Student: The target is an anti-sigma regulatory factor (Ser/Thr protein kinase) from Desulfonatronum.

Target sequence: MRQNNPPGFDRLSLPAEYSSLDTFQEFVQERAESAGLPPSAYLKIVMVQEEVLLNIFKNAYPPERQGLVELACGQQEDGQGFLVRYTDQGRPFDPLSAPPPDVTLDIDDREEGGLGILLMKKMSRSQHYQREGDSNILELVFDP

Starting minibinder: MRRRMKMTREQLNAATVDFARALGRDVSESEVEYNAGKIARNFARAAGVSYEEVLATMERTLQ

The predicted pose of the binder on its target:
């Protein structure tokens, strides 16, 4: 699997906590809009990102350890779509390997994290997770 | 202040329909029905519109 290091993409690092959510959302929306994505496309990105970030905020760092999440995003070469990459230095956690929501019911599975896998798979073109050194790296690609 | 989306009502409705159609086309109806309320709430928050309007649009589209 090829390591994806998108040069020249804008980056933002903030604490892995809920107070960072709105700033991450504004950051990705502005870049997607500036790249020419229509509202139907950048709404998908913003909605998927909320679920992704909530999962990272919940799982990456223990409560006693303040950690960061880095968001990098930008339009890739023609036909390759809009890339969004999340990086943290928390414990190993692959959000794509968590079980999907069980439609036969578990009330606890209705918490903020359970919808994220569904949205990632349905709203993004591709999803890739890797652990590199001390970093979790999740990359999503969205169509315009 | 959070930046508001600059969308017409027509653009918003189209985006909501496209979103609901993608879900209904690519997942079982039970998974979409089970998650419809949470999905609508997340979309409404992202788009800055009422939850009830989004939910009604998604339900019509998924029929």
């Amino acid at each position: 699997m090829r390591q994806n290091n998108p040069p020249g993409f804008d980056r933002l690092s903030l604490p892995a906590e809920y107070s960072s959510l709105d700033t991450f959302q504004e950051f990705v929306q502005e870049r997607a809009e500036s790249a020419g994505l229509p509202p139907s496309a950048y709404l998908k990105i913003v909605m998927v990102q909320e679920e992704v970030l909530l999962n990272i905020f919940k799982n990456a760092y223990p409560p006693e350890r303040q950690g960061l999440v880095e968001l990098a995003c930008g339009q890739q070469e023609d036909g390759q779509g809009f890339l969004v990459r999340y990086t943290d230095q928390g414990r190993p956690f692959d959000p794509l390997s968590a079980p999907p929501p069980d439609v036969t019911l578990d009330i606890d599975d209705r918490e903020e994290g359970g919808l994220g896998i569904l949205l990632m798979k349905k709203m993004s073109r591709s999803q890739h997770y890797q652990r590199e050194g001390d970093s979790n790296i999740l990359e999503l690609v969205f169509d315009p | 202040m959070r930046r508001r989306m600059k969308m017409t009502r027509e653009q918003l409705n189209a985006a909501t329909v496209d979103f609901a159609r993608a879900l209904g086309r690519d997942v079982s109806e039970s998974e979409v029905e089970y998650n419809a309320g949470k999905i609508a709430r997340n979309f409404a928050r992202a788009a800055g519109v009422s939850y009830e309007e989004v939910l009604a649009t998604m339900e019509r589209t998924l029929q």

All structures and outcomes here are computed predictions, untested by experiment.

What do the binder edits Glu31→Leu and Ala46→Tyr do?

Tutor: They are predicted to strengthen binding greatly, so this mutant becomes the template, the best design so far and the base for further edits. In the binder's second helix, Ala46 only grazes the target, whereas Tyr46 reaches far enough to hydrogen-bond with target Gln25 and Glu50. Leu31 makes no lasting contact, so tyrosine seems the likelier cause, though the binder also shifts.

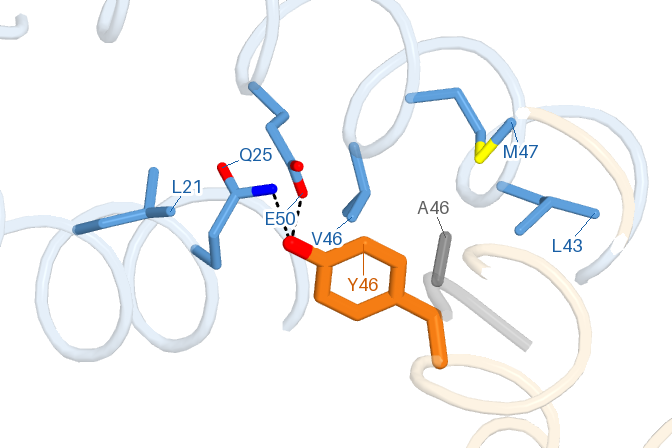
Ala46→Tyr, with the old side chain gray, the new orange, and target residues including Gln25 and Glu50 blue. Each close-up shows one of several predicted models, with close polar atoms joined by dashes; the text counts only contacts that most of the models share.

Student: What about Arg2→His, Met7→Ser, Phe43→Leu and Arg45→Asn?

Tutor: Binding is predicted to weaken sharply. Leu43 keeps phenylalanine's partners, but the small loop residue Ser7 loses target Pro39, Ser40 and Leu43. Neutral Asn45 gives up salt bridges to target Asp22 and Glu50. Either loss could matter.

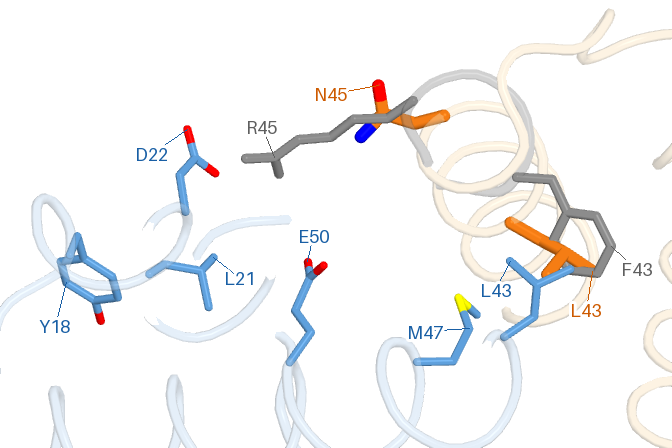
Phe43→Leu and Arg45→Asn beside target Asp22, Leu43, Met47 and Glu50.

Student: And Met7→Leu with Asn42→Lys?

Tutor: This mutant is predicted to impair binding. Lys42 pairs with target Glu50 and Glu51, but Leu7 retains only target Pro39, and the binder moves, drawing Phe19 off target Lys44 and Leu119. In this setting, lost packing may outweigh the charge pairing.

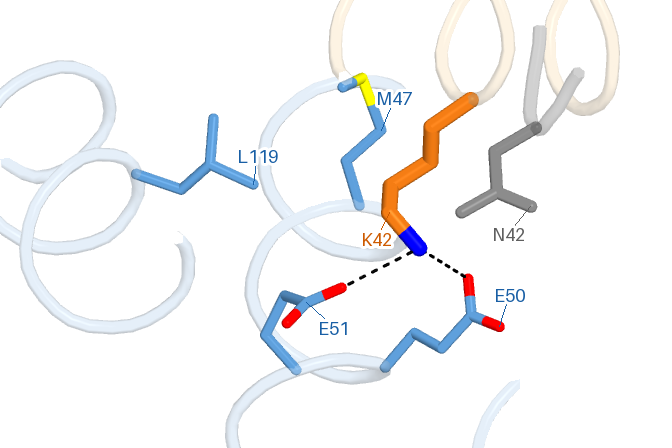
Asn42→Lys near target Met47, Glu50 and Glu51.

Student: How do Lys6→Tyr, Ser30→Asp, Asn42→Met and Phe43→Ile fare?

Tutor: They are predicted to improve binding, and all enter the template. Met42 replaces a hydrogen bond to target Glu50 with packing, and both it and Ile43 rest against target Met47, plausibly a good nonpolar match. Tyr6 and Asp30 have little or no contact, but no edit's share is isolated.

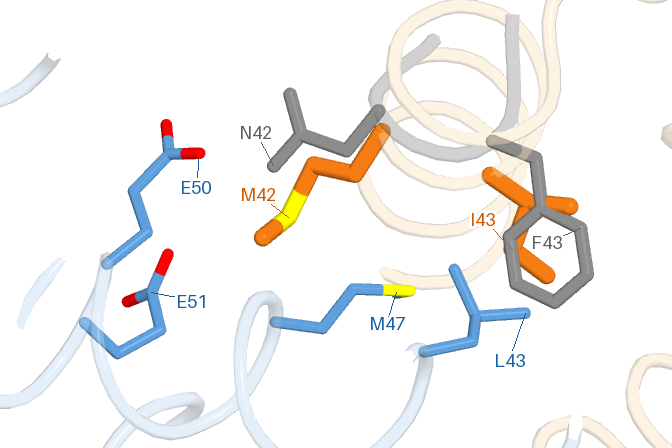
Asn42→Met and Phe43→Ile with target Leu43, Met47 and Glu50.

Student: What follows from Leu31→Glu, Gly37→Arg, Met42→Asn and Tyr46→Ala?

Tutor: They are predicted to weaken binding greatly. Ala46 cannot hydrogen-bond to target Gln25 and Glu50 as tyrosine does, and loses the ring's packing too. Glu31 also leaves target Glu111, and Asn42 leaves Glu50, so the cost may be shared.

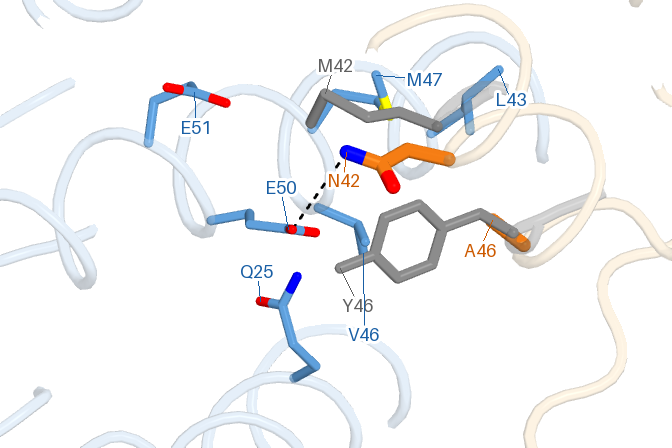
Tyr46→Ala and Met42→Asn near target Gln25, Met47 and Glu50.

Student: And Arg4→Leu, Phe19→Gln, Arg25→Leu and Asp26→Asn?

Tutor: These are predicted to impair binding severely. The template's Phe19, in the first helix, lies against target Leu43, Met47, Leu119 and Met123. Polar glutamine may suit that oily patch poorly, but the mutant cannot be placed reliably, so its contacts are unknown.

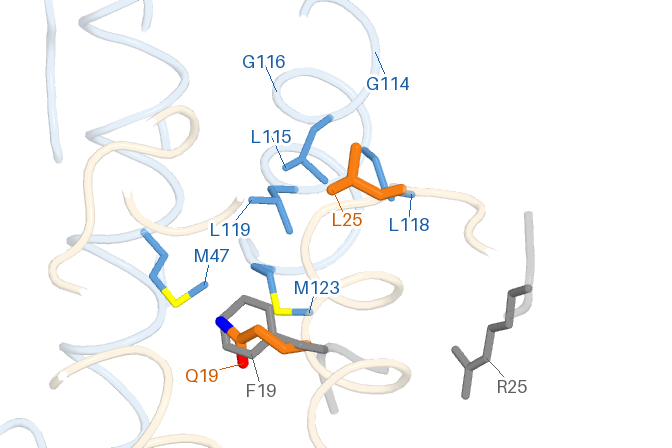
Phe19→Gln and Arg25→Leu, overlaid on the template's pose, near target Met47, Leu119 and Met123.

Student: What happens with Arg3→Tyr, Asp18→Ser, Ala22→Ile and Arg45→Asp?

Tutor: Binding is predicted to weaken markedly. Tyr3 trades a salt bridge with target Glu33 for packing along Gln25, Glu26, Gln29 and Val46. However, Ser18 loses the bridge to target Lys44, and Asp45 loses the one to Glu50, whose charge it now shares. The broken pairs probably outweigh the new packing.

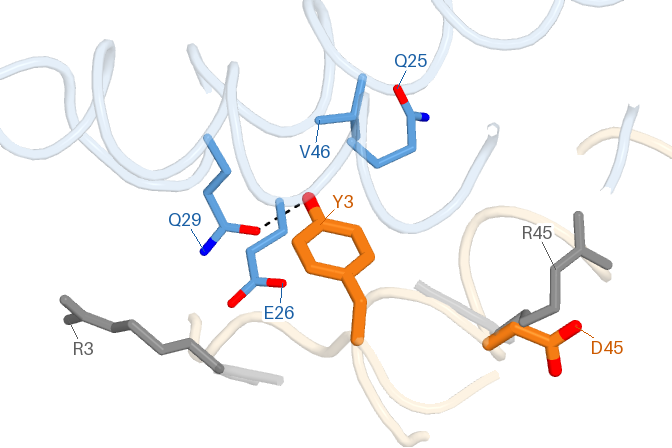
Arg3→Tyr and Arg45→Asp, with the template overlaid on the new pose, and target Gln25, Glu26, Gln29 and Val46.

Student: How about Arg3→Leu, Asp18→Lys, Asp26→Glu and Ile43→Val?

Tutor: That set is predicted to impair binding heavily. It removes the side chains that pair with target Glu33 and Lys44, and Lys18 might repel Lys44, though no trustworthy arrangement emerges to show this.

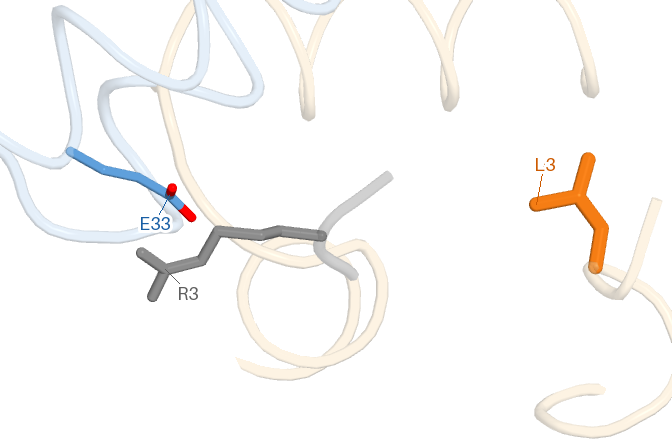
Arg3→Leu, overlaid on the template's pose, beside target Glu33.

Student: And Met5→Leu, Tyr6→Ala, Leu23→Ile and Ile39→His?

Tutor: They are predicted to weaken binding substantially. In the loop, Leu5 misses target Val46, which methionine reaches. His39 meets target Met47 and Leu119 instead of Leu115, perhaps an awkward home for a polar ring. Positions 6 and 23 remain peripheral.

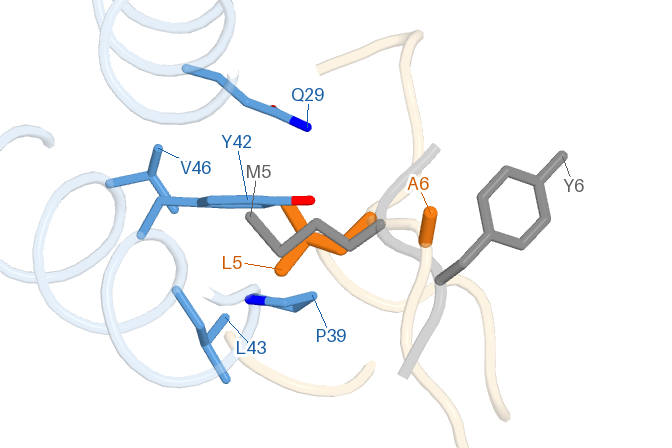
Met5→Leu and Tyr6→Ala near target Pro39, Tyr42 and Val46.

Student: What do Asp18→Glu, Leu23→Ala, Leu31→Arg and Tyr46→His do?

Tutor: Binding is predicted to weaken. Glu18 preserves the bridge to target Lys44. His46 still hydrogen-bonds to target Glu50 but loses Gln25, Leu43 and Met47, while Arg31 approaches the like-charged target Arg110. Both the smaller ring and repulsion may contribute.

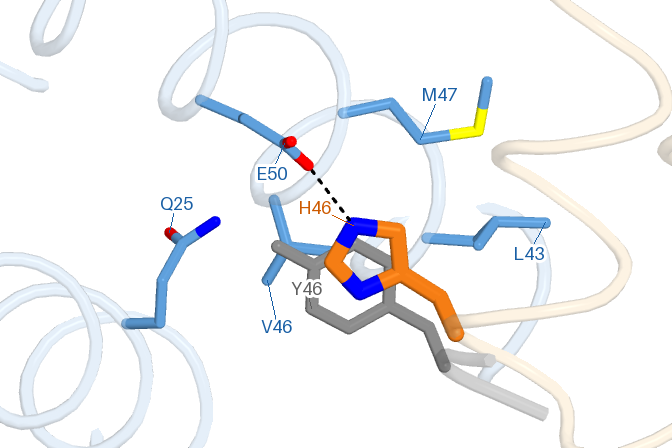
Tyr46→His among target Gln25, Leu43, Val46, Met47 and Glu50.

Student: And Arg3→Lys with Met7→Lys?

Tutor: This pair is predicted to impair binding greatly. Lys3 keeps its predecessor's charge, whereas Lys7 introduces one where methionine covers target Pro39 and Leu43. That may be the mismatch, although the mutant's placement is uncertain.

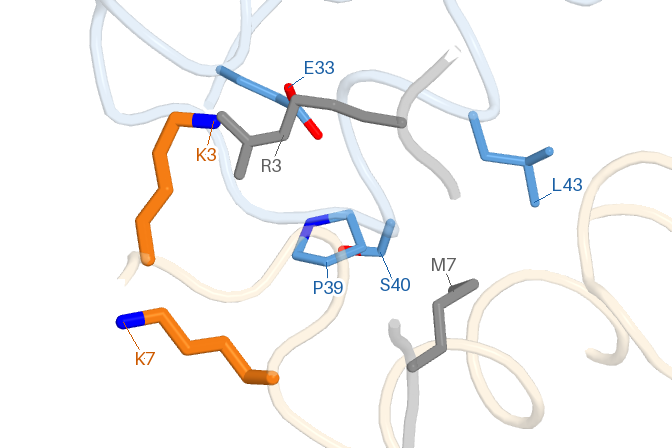
Met7→Lys and Arg3→Lys, overlaid on the template's pose, near target Glu33, Pro39 and Leu43.

Student: What about Arg3→Phe, Met7→Leu, Phe19→Ala and Met42→Lys?

Tutor: This mutant is predicted to strengthen binding and becomes the template. The binder shifts, and Phe3 exchanges the bridge to target Glu33 for broad packing across Asp22, Gln25, Glu26, Gln29 and Val46. Lys42 forms salt bridges with target Glu50 and Glu51, while Ala19 surrenders most of phenylalanine's contact. Since Leu7 and Lys42 together fare worse in an earlier template, context seems to matter, with Phe3 a plausible contributor.

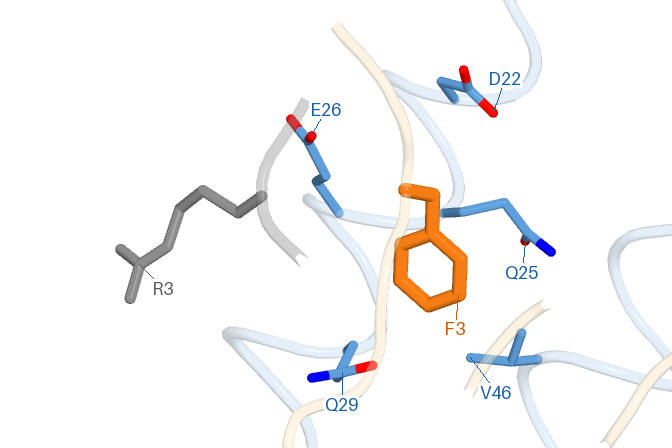
Arg3→Phe, with the previous template overlaid on the new pose, against target Asp22, Gln25, Glu26, Gln29 and Val46.

Student: How do Phe3→Arg, Lys38→Met, Lys42→Asn and Tyr46→Gly fare?

Tutor: They are predicted to weaken binding drastically, leaving no dependable pose. Both rings touching target Val46 disappear, as does Lys42's pairing with target Glu50 and Glu51. Glycine may also loosen the second helix.

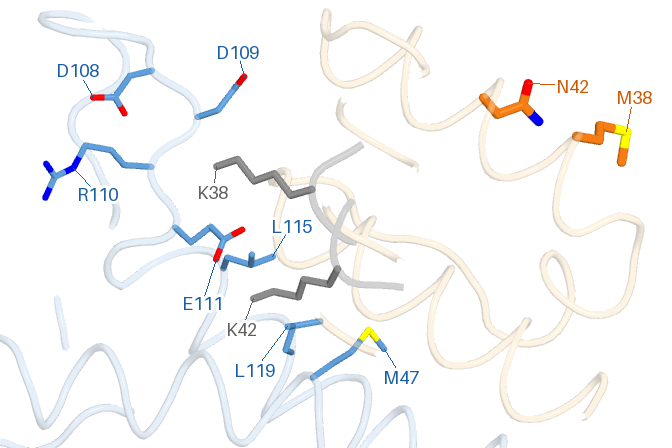
Lys42→Asn and Lys38→Met, overlaid on the template's pose, near target Met47, Glu111 and Leu115.

Student: And Phe3→Arg, Ala19→Phe, Lys38→Glu and Tyr46→Val?

Tutor: These are predicted to impair binding severely. In a shifted pose, Phe19 regains its nonpolar patch and Arg3 its bridge to target Glu33. That apparently cannot offset losing Phe3's broad packing, Tyr46's hydrogen bond to target Glu50 and Lys38's hold on target Leu115.

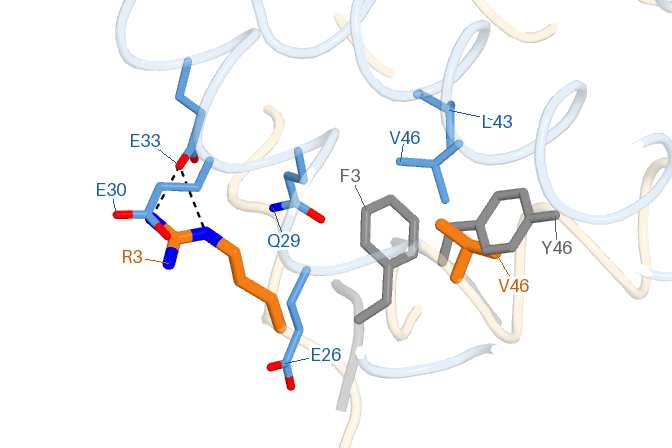
Phe3→Arg and Tyr46→Val, with the template overlaid on the new pose, near target Gln29, Glu33, Leu43 and Val46.

Student: What comes of Ala15→Gln, Val27→Arg, Lys38→Arg and Ile39→Glu?

Tutor: Binding is predicted to weaken greatly. The template's Ile39 nestles against target Met47 and Leu119, where burying a carboxylate would probably be costly, and Gln15 might crowd target Ser40. The modelled complex is too uncertain to settle this.

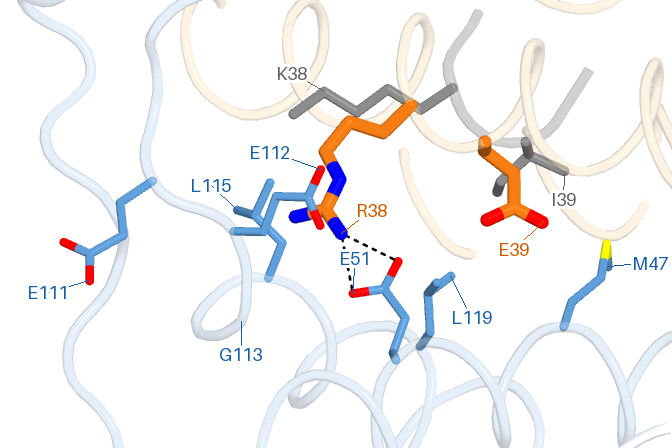
Lys38→Arg and Ile39→Glu near target Met47, Leu115 and Leu119.

Student: And Met5→Ile with Asn35→Met?

Tutor: They are predicted to impair binding sharply. In the template, Met5 touches target Gln29, Tyr42, Leu43 and Val46, and Asn35 meets target Leu115 and Leu118. Branching at 5 or extra length at 35 might fit badly, but without a reliable pose, contacts cannot explain the result.

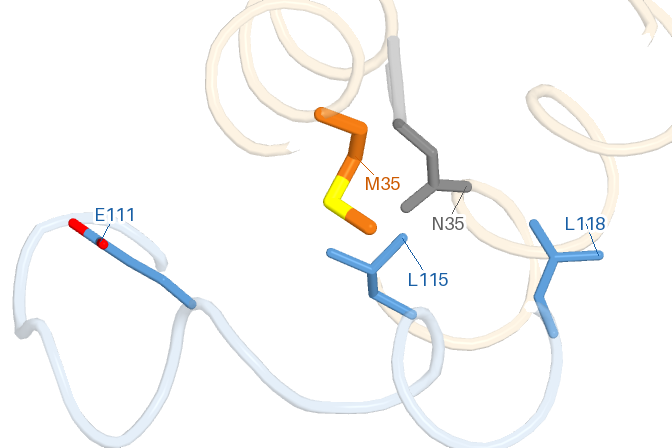
Asn35→Met beside target Glu111, Leu115 and Leu118.

Student: Which design is best overall?

Tutor: The current template, predicted to bind far more strongly than the start, with a confidently modelled interface. Relative to the start, it carries Arg3→Phe, Lys6→Tyr, Met7→Leu, Phe19→Ala, Ser30→Asp, Glu31→Leu, Asn42→Lys, Phe43→Ile and Ala46→Tyr.

Its sequence: MRFRMYLTREQLNAATVDAARALGRDVSEDLVEYNAGKIARKIARYAGVSYEEVLATMERTLQ

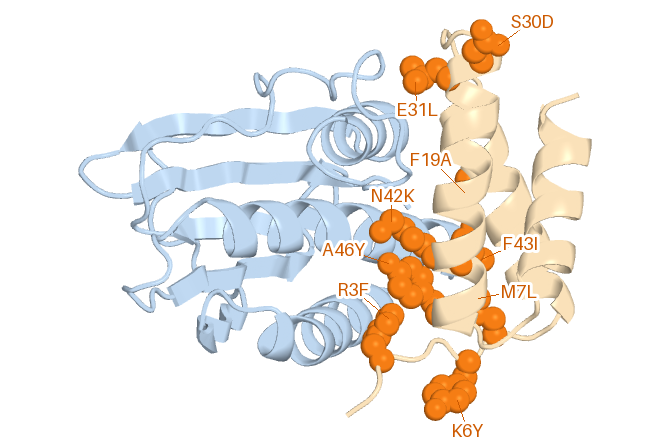
The whole final complex, with the target pale blue, the binder pale orange and side chains differing from the start as orange spheres.

Student: So what does this target want from a binder?

Tutor: The edits come in groups, so individual preferences are inferred. The predictions favor tyrosine at binder position 46, packing against target Leu43, Val46 and Met47 while hydrogen-bonding to Glu50. In the loop they favor an aromatic ring at 3, flexible methionine at 5 and a nonpolar residue at 7. Isoleucines at 39 and 43 suit the surface around target Met47. Charges should complement the target, with positive side chains at 42 and 45 facing its Glu50 and Glu51 region, and an acid at 18 facing its Lys44. Methionine also serves at 42, and 19 can be small in a suitable context. The predictions discourage shrinking Tyr46, removing or reversing the charges at 18 and 45, and putting polar or charged side chains at 7, 19 or 39.